Scientist: A helix-borne histidine sits at the heart of this site on bacterial 4-carboxymuconolactone decarboxylase, where the nanobody's CDR1 and CDR3 loops meet.

The target is: MDKVTAGRDAMSKFAPKFAELNDDVLFGEVWARKDKLSPRDRSLITVSALMASGILDTSLLHHIERAKANGVTATEMSEAPTQLAFYAGWPKAWAALRMAKDVYGEE

The starting nanobody is: EVQLVESGGGLVQPGGSLTLSCAASGFTVSNALMAWYRQAPGKKRELVAYISSSGRIYYMKSVKGRFTISRDNAKNSVYLQMNSLRAEDTAVYYCAAVPDYIFEDYWGQGTLVTVSS

Structure prediction before any mutation:
Amino acid sequence: MDKVTAGRDAMSKFAPKFAELNDDVLFGEVWARKDKLSPRDRSLITVSALMASGILDTSLLHHIERAKANGVTATEMSEAPTQLAFYAGWPKAWAALRMAKDVYGEE
Amino acid sequence: EVQLVESGGGLVQPGGSLTLSCAASGFTVSNALMAWYRQAPGKKRELVAYISSSGRIYYMKSVKGRFTISRDNAKNSVYLQMNSLRAEDTAVYYCAAVPDYIFEDYWGQGTLVTVSS
Repeated sequence: MDKVTAGRDAMSKFAPKFAELNDDVLFGEVWARKDKLSPRDRSLITVSALMASGILDTSLLHHIERAKANGVTATEMSEAPTQLAFYAGWPKAWAALRMAKDVYGEE
Repeated sequence: EVQLVESGGGLVQPGGSLTLSCAASGFTVSNALMAWYRQAPGKKRELVAYISSSGRIYYMKSVKGRFTISRDNAKNSVYLQMNSLRAEDTAVYYCAAVPDYIFEDYWGQGTLVTVSS
């Protein structure tokens, strides 16, 4: 895997330590621990956390797409927001499901 | 700094074709989800197509079979080939990028496509 530089490219002038931790630790170490928690499970957790926190922009679309690439099925991606609607709120689940429909089933 | 510059918009007759281009700088297009969105006056912005960093492609139902998204890594650019254009395709088309590994998206200024006689 190539060295991750996206955090540095976007943020190093204003928040250099944040960019370093994003690139080197989050993606360079935590995501790399595939033998401890699969990329599939990490993606499902990430999508769930973004949805629950109300981060419902194009970055959520990207993480849903990554979850599909990492093996989260259409059924699983429909069930996760369905369950989370009762804990995190229905409008957030609607937004997530709209994006998931684009990624998984509405070719 | 990240920049996306769209080009290729214009006036075209129904049934015609246009190719939209999006030149990217400040990041590598192969390390991002690259998308085309469009917005007609008074309407919500809608996702038209995307190509993921790994090459997976999506098209919205109304354009599938008529539009083709492609990526040229050597030119760091993304294209939308639009064929069999219809009046309802009239909109401002925006290039958008979601780079891998950050929670940020980038948008171009948009390029106008008008389909009319």

How do they fit together?

Colleague: Every structure and outcome here is a model's prediction, and none is a measurement. Numbering runs sequentially along each chain, without an antibody scheme. Your histidine is target H62, contacted by binder L33, V98 and D100. CDR2 gathers around target E65, while CDR3 reaches target V4, F27, L50 and T58.

Scientist: What does Y101->G do in CDR3?

Colleague: It performs about the same in silico, so the starting design remains the current lead. Glycine gives up the ring's contacts with target V4 and F27 but keeps the backbone hydrogen bond to N22. Binder F103 gains contact with target T46, which may compensate.

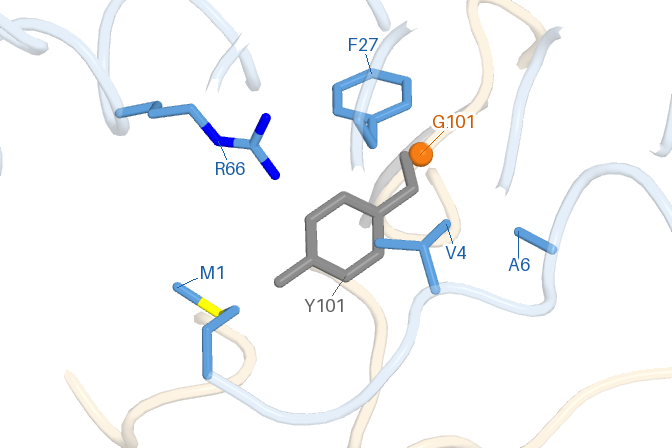
Y101->G near target V4 and F27, with the old side chain gray, the new residue orange and target residues blue. Only one of the repeated predictions is pictured each time, with dashes for its possible hydrogen bonds; the text counts only contacts that most of the models share.

Scientist: And Y50->F + D100->R, in CDR2 and CDR3?

Colleague: That variant underperforms in silico and is dropped. Binder Y50 originally rests against target E65, while D100 hydrogen-bonds to target H62 and pairs with R66. The variant has no reliable placement. An arginine facing R66 could be repelled, but neither substitution is tested separately.

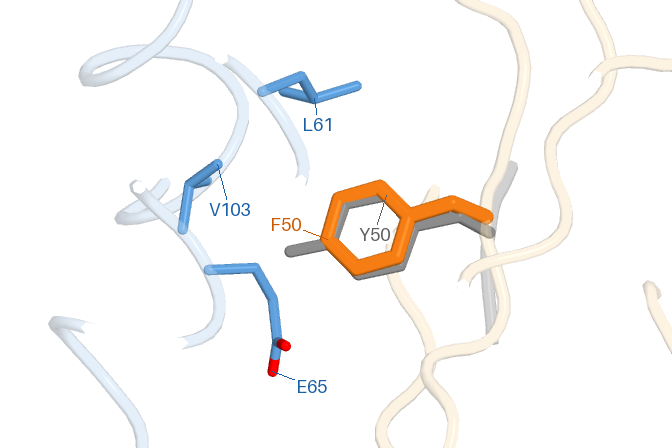
Y50->F beside target L61, E65 and V103.

Scientist: What about D105->E, late in CDR3?

Colleague: It is predicted to stabilize the complex and becomes the current lead. Aspartate already touches and hydrogen-bonds to target T58. Glutamate, one methylene longer, also bonds to the T58 backbone and lies against target D57, despite their shared charge. Elsewhere, binder L33 gains target L61 and binder V98 gains a backbone hydrogen bond to target H62, though binder D100 loses its salt bridge. The extra reach probably helps.

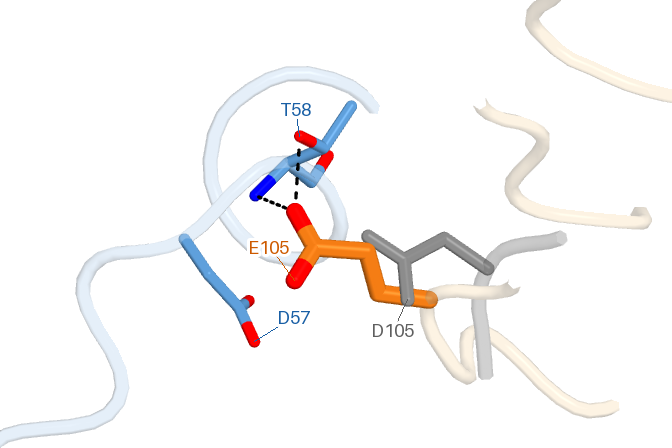
D105->E with target D57 and T58.

Scientist: How does Y101->G fare on this background?

Colleague: Here it underperforms in silico, so tyrosine stays. Contacts with target V4 and F27 vanish again, while the N22 bond survives. This time the new contacts of binder L33 and V98 also go, and binder F103 trades target F27 for T46 and L50. The cost of removing a side chain apparently depends on the rest of the loop.

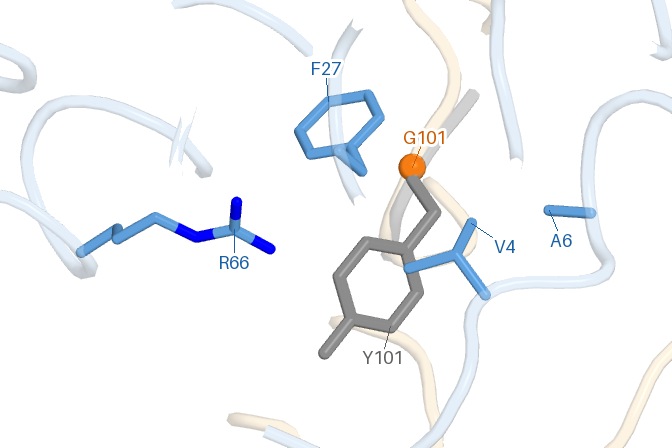
Y101->G among target V4, A6, F27 and R66.

Scientist: What happens with P99->Y in CDR3?

Colleague: It is predicted to destabilize the complex severely. The proline only grazes target H62, yet the tyrosine variant cannot be placed with confidence. Contacts don't explain that; perhaps proline's rigid backbone shapes the loop, or tyrosine lacks room.

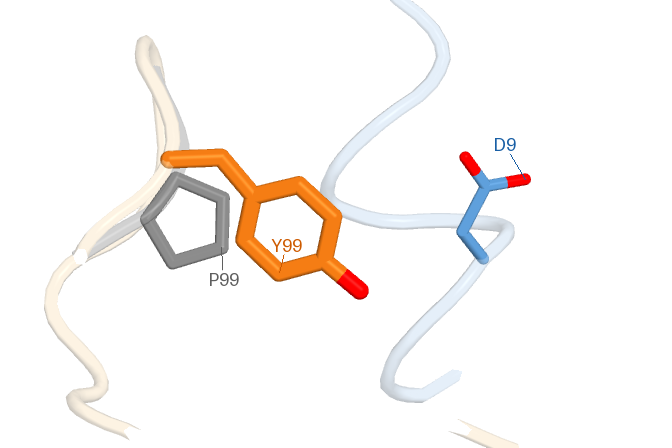
P99->Y near target D9.

Scientist: And S52->A in CDR2?

Colleague: This variant outperforms in silico and takes over as the current lead. Serine and alanine both sit against target E65, so the differences lie nearby. Binder R56 gains a hydrogen bond to the backbone of target D102 and contact with target V103, while binder L33 leaves E65. Removing the hydroxyl may let CDR2 settle more snugly.

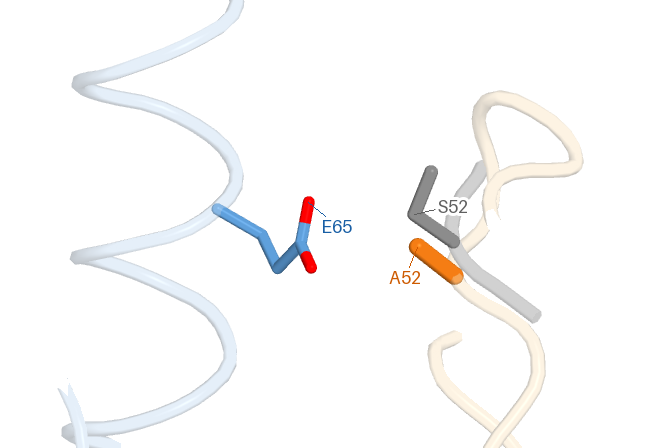
S52->A beside target E65.

Scientist: What comes of Y101->L + E105->S, both in CDR3?

Colleague: The pair underperforms by a wide margin in silico. Leucine keeps target V4, F27 and the backbone bond to N22, losing M1. Serine hardly reaches target T58, forfeiting glutamate's hydrogen bonds, and binder R56 loses its recent gains. I suspect the shortening at 105, though the pair doesn't isolate it.

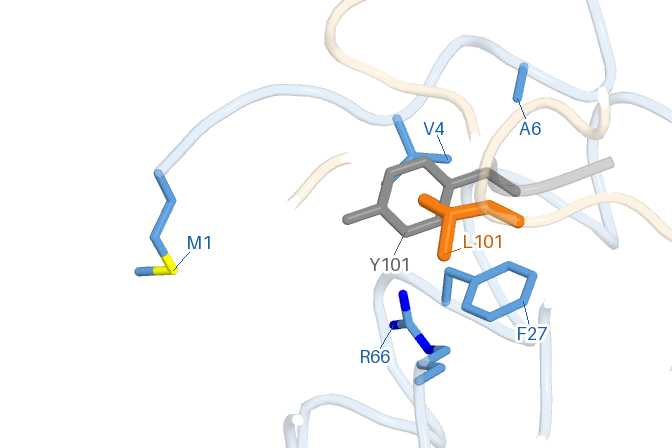
Y101->L with target M1, V4 and F27.

Scientist: How about N31->R + I102->T, in CDR1 and CDR3?

Colleague: Together they are predicted to stabilize the complex, and both are carried forward. Binder N31 has no steady contact, and arginine merely brushes target D2. Threonine keeps isoleucine's contact with target A6 and adds a backbone hydrogen bond to H63. Binder D100 regains its salt bridge with target R66, and binder F103 shifts from target H62 and R66 to T46 and L50. A smaller branched residue may seat the loop better, but the credit belongs to the pair.

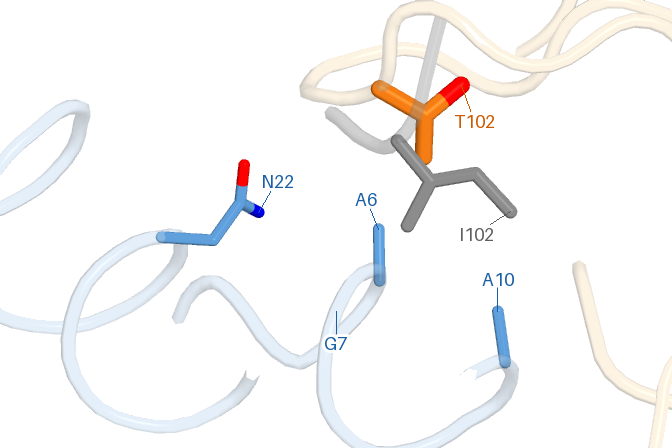
I102->T among target A6, G7, A10 and N22.

Scientist: What does D100->E do in CDR3?

Colleague: It underperforms the current lead in silico. Aspartate bonds to target H62 and pairs with R66, whereas glutamate only skims target A6 and H62. The charge is unchanged, so length seems to matter: the extension that suits binder position 105 doesn't suit 100.

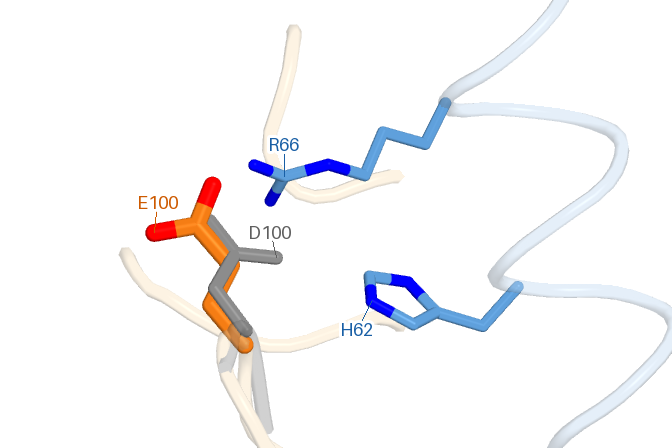
D100->E beside target H62 and R66.

Scientist: And R56->W + D100->Y, in CDR2 and CDR3?

Colleague: A large destabilization is predicted, with no dependable pose. In the current lead, binder R56 forms a salt bridge with target E65, lies along K68 and hydrogen-bonds to the backbone of target D102 and V103. Binder D100 holds target H62 and R66. Bulky neutral rings presumably cannot replace these charged anchors.

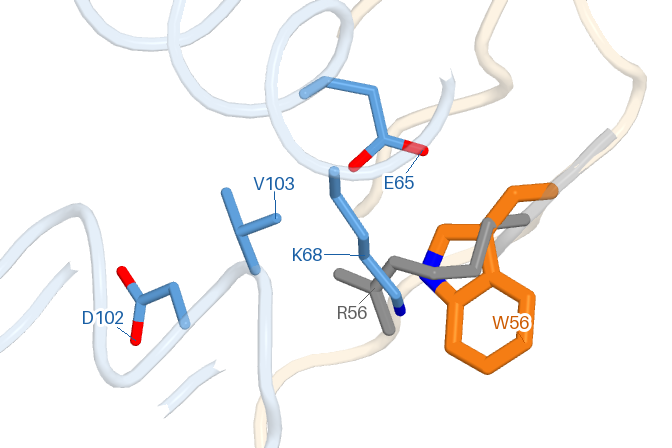
R56->W with target E65, K68, D102 and V103.

Scientist: What about R56->N + F103->L, in the same loops?

Colleague: This variant underperforms heavily in silico. Asparagine touches and hydrogen-bonds to target E65 but lacks arginine's salt bridge and backbone bonds. Phenylalanine nestles among target F27, T46, L50 and H63, of which leucine retains only L50. Binder T102 also loses its bond to H63. Either smaller side chain could be responsible.

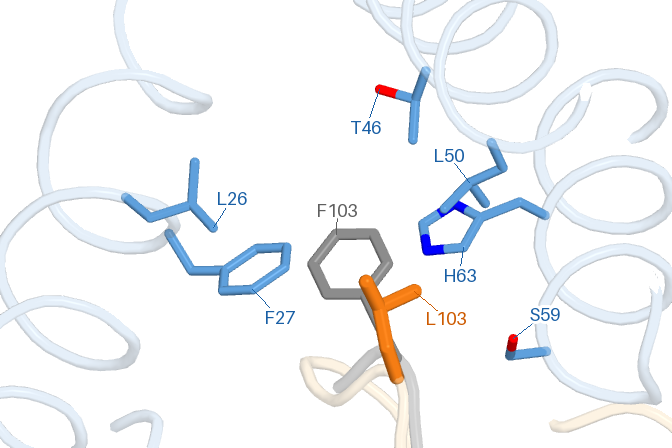
F103->L among target F27, T46, L50 and H63.

Scientist: And F103->W alone?

Colleague: Tryptophan is predicted to destabilize the complex greatly. It keeps target F27 and H63 and adds H62, R66 and a backbone bond to S59, but abandons T46 and L50. The bond from binder T102 to target H63 disappears too. The larger ring seems unable to sit where phenylalanine does, and its new contacts don't make up for that.

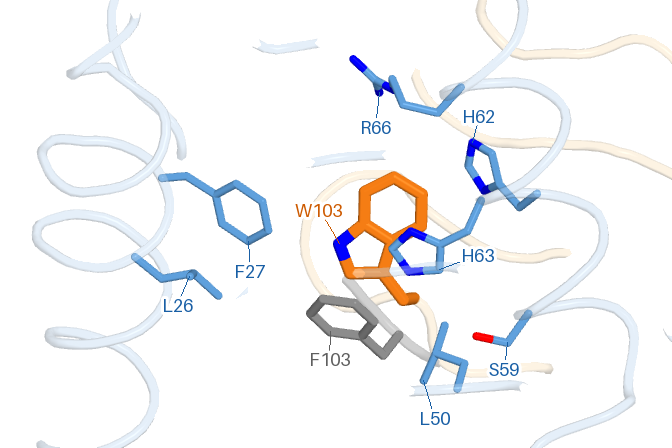
F103->W with target F27, S59, H62, H63 and R66.

Scientist: What does L33->Y do in CDR1?

Colleague: It underperforms badly in silico. Leucine fits against target L61 and H62, whereas the tyrosine variant yields no trustworthy arrangement. There may be too little space against that helix for a long, rigid aromatic side chain.

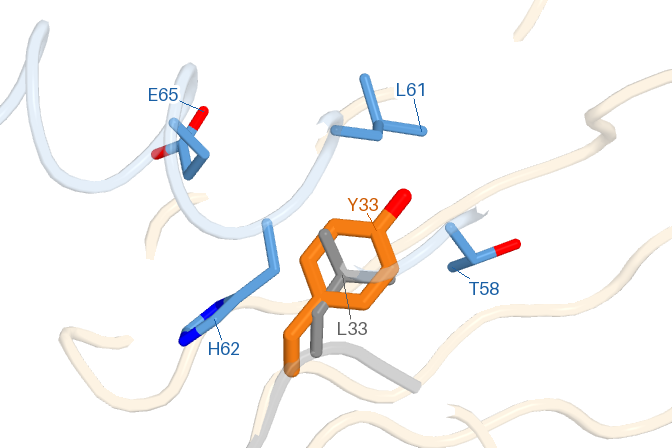
L33->Y near target T58, L61, H62 and E65.

Scientist: How does R56->I + D100->T fare?

Colleague: The prediction is a strongly destabilized complex. Isoleucine scarcely meets target E65, and threonine only grazes target A6 and H62, so both positions lose their salt bridges and hydrogen bonds. Binder Y50 also loses its bond to target E65. New contacts from binder framework residues Y37 and L47 apparently cannot compensate.

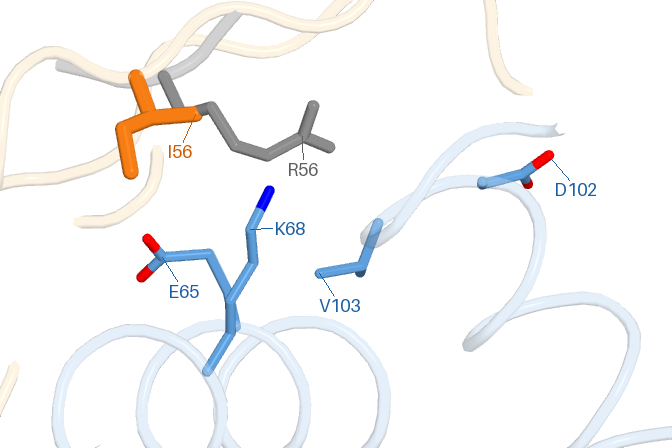
R56->I beside target E65, K68, D102 and V103.

Scientist: And A52->R + D100->S, in CDR2 and CDR3?

Colleague: The pair sharply underperforms in silico, and its pose is uncertain. Arginine may crowd the spot where alanine meets target E65, while serine lacks aspartate's charge for pairing with target R66. Their effects can't be separated.

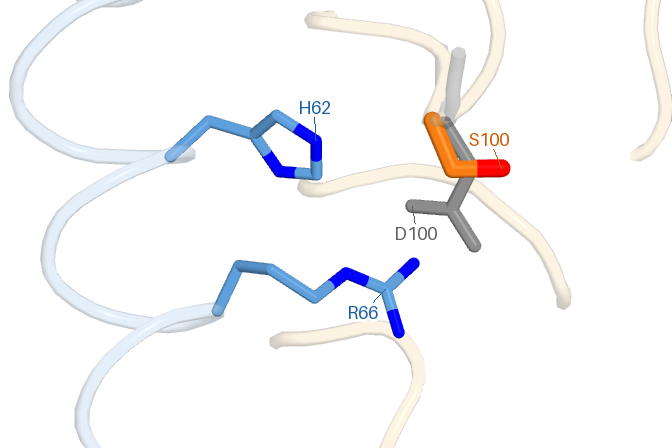
D100->S near target H62 and R66, with the variant laid onto the earlier design's pose.

Scientist: What happens with Y101->F in CDR3?

Colleague: Predicted stability is essentially unchanged, and the current lead keeps tyrosine. Phenylalanine makes the same contacts with target V4 and F27 and the same backbone bond to N22, suggesting that the hydroxyl contributes little.

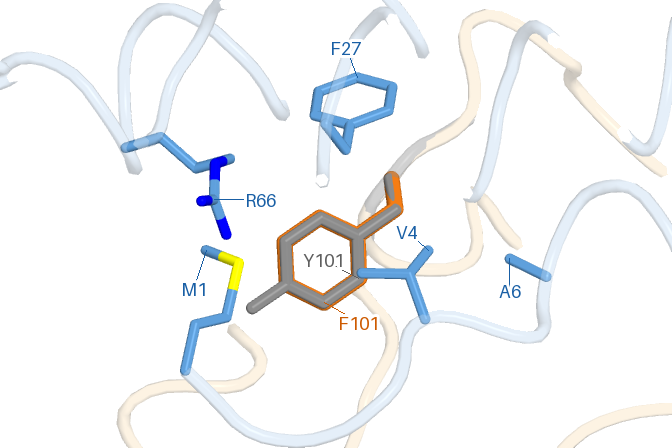
Y101->F with target V4 and F27.

Scientist: And Y50->N in CDR2?

Colleague: It is predicted to destabilize the complex substantially. Tyrosine covers target L61 and E65 and hydrogen-bonds to the latter. With asparagine, no convincing pose emerges. It is polar too, but probably too short to supply both the packing and the bond.

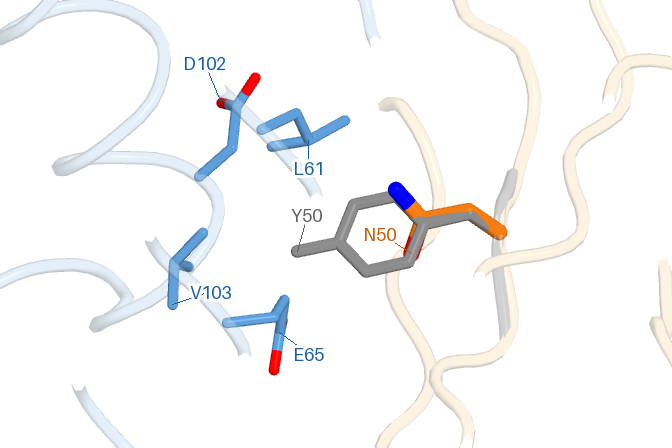
Y50->N near target L61 and E65, with the variant superimposed on the earlier design's pose.

Scientist: What about R31->K + D100->G, in CDR1 and CDR3?

Colleague: That combination underperforms in silico. Lysine forms a salt bridge with target D2, which arginine only brushes, but glycine surrenders the bonds to target H62 and R66. A new ion pair at the edge seems not to repay the loss at the centre.

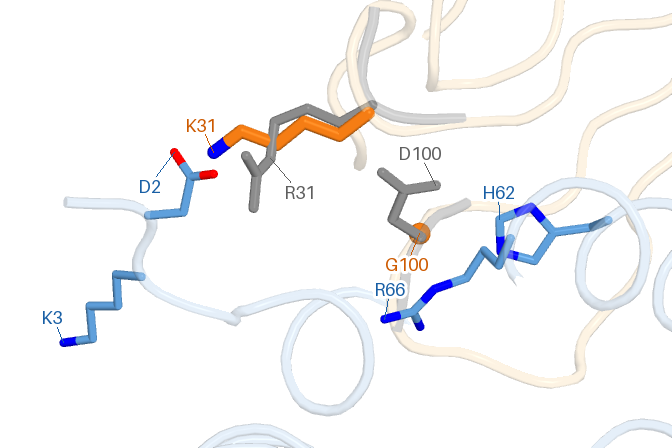
R31->K + D100->G with target D2, K3, H62 and R66.

Scientist: And S53->N in CDR2?

Colleague: It comes out roughly level in silico and isn't kept. Either residue makes only glancing contact with target H62. Binder D100 adds packing against H62, and binder Y101 against target R66, without evident benefit.

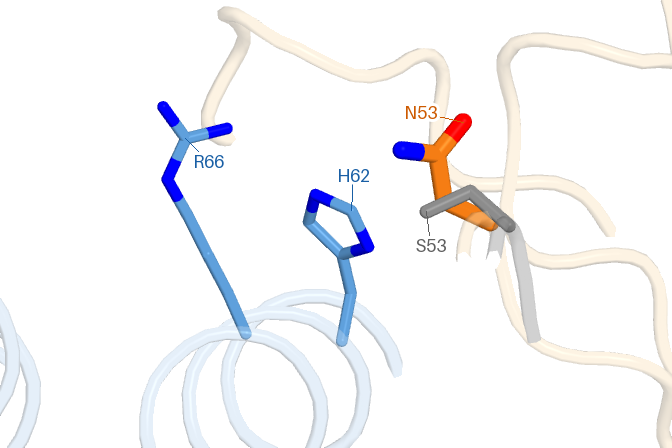
S53->N near target H62 and R66.

Scientist: Which design is best overall?

Colleague: The one carrying N31->R + S52->A + I102->T + D105->E. It far outperforms the starting nanobody in silico, and its interface is predicted with confidence.

Its sequence is: EVQLVESGGGLVQPGGSLTLSCAASGFTVSRALMAWYRQAPGKKRELVAYIASSGRIYYMKSVKGRFTISRDNAKNSVYLQMNSLRAEDTAVYYCAAVPDYTFEEYWGQGTLVTVSS

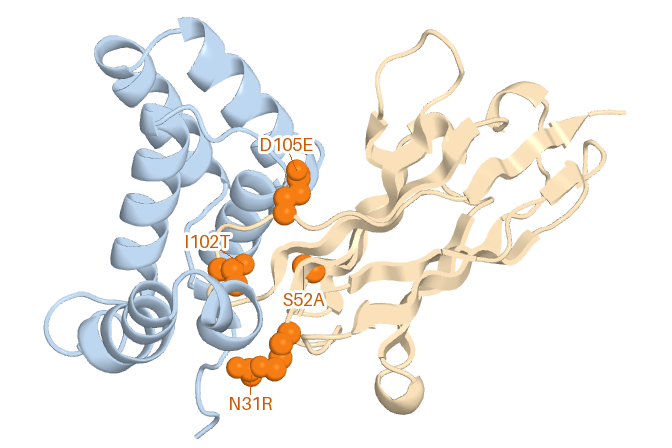
The whole final complex, with the target pale blue, the binder pale orange and side chains that differ from the start as orange spheres.

Scientist: So what does this target want from a binder?

Colleague: The predictions favor charged anchors of particular lengths. Aspartate at binder position 100 engages target H62 and R66, and every variant replacing it underperforms, even with glutamate. At 105, the longer glutamate is favored for reaching the backbone of target T58. Arginine at 56 links target E65 to the backbone of target D102 and V103, though its replacements all come paired with other substitutions.

Around those anchors, they favor closely sized packing: binder F103 among target F27, T46, L50 and H63, binder L33 and Y50 against the helix bearing target L61, and a small alanine at binder position 52. Binder P99 is worth keeping, T102 is favored together with R31, and either tyrosine or phenylalanine serves at 101. They argue against tyrosine at 33 or 99, tryptophan at 103, a short polar residue at 50, and giving up central salt bridges for peripheral contacts.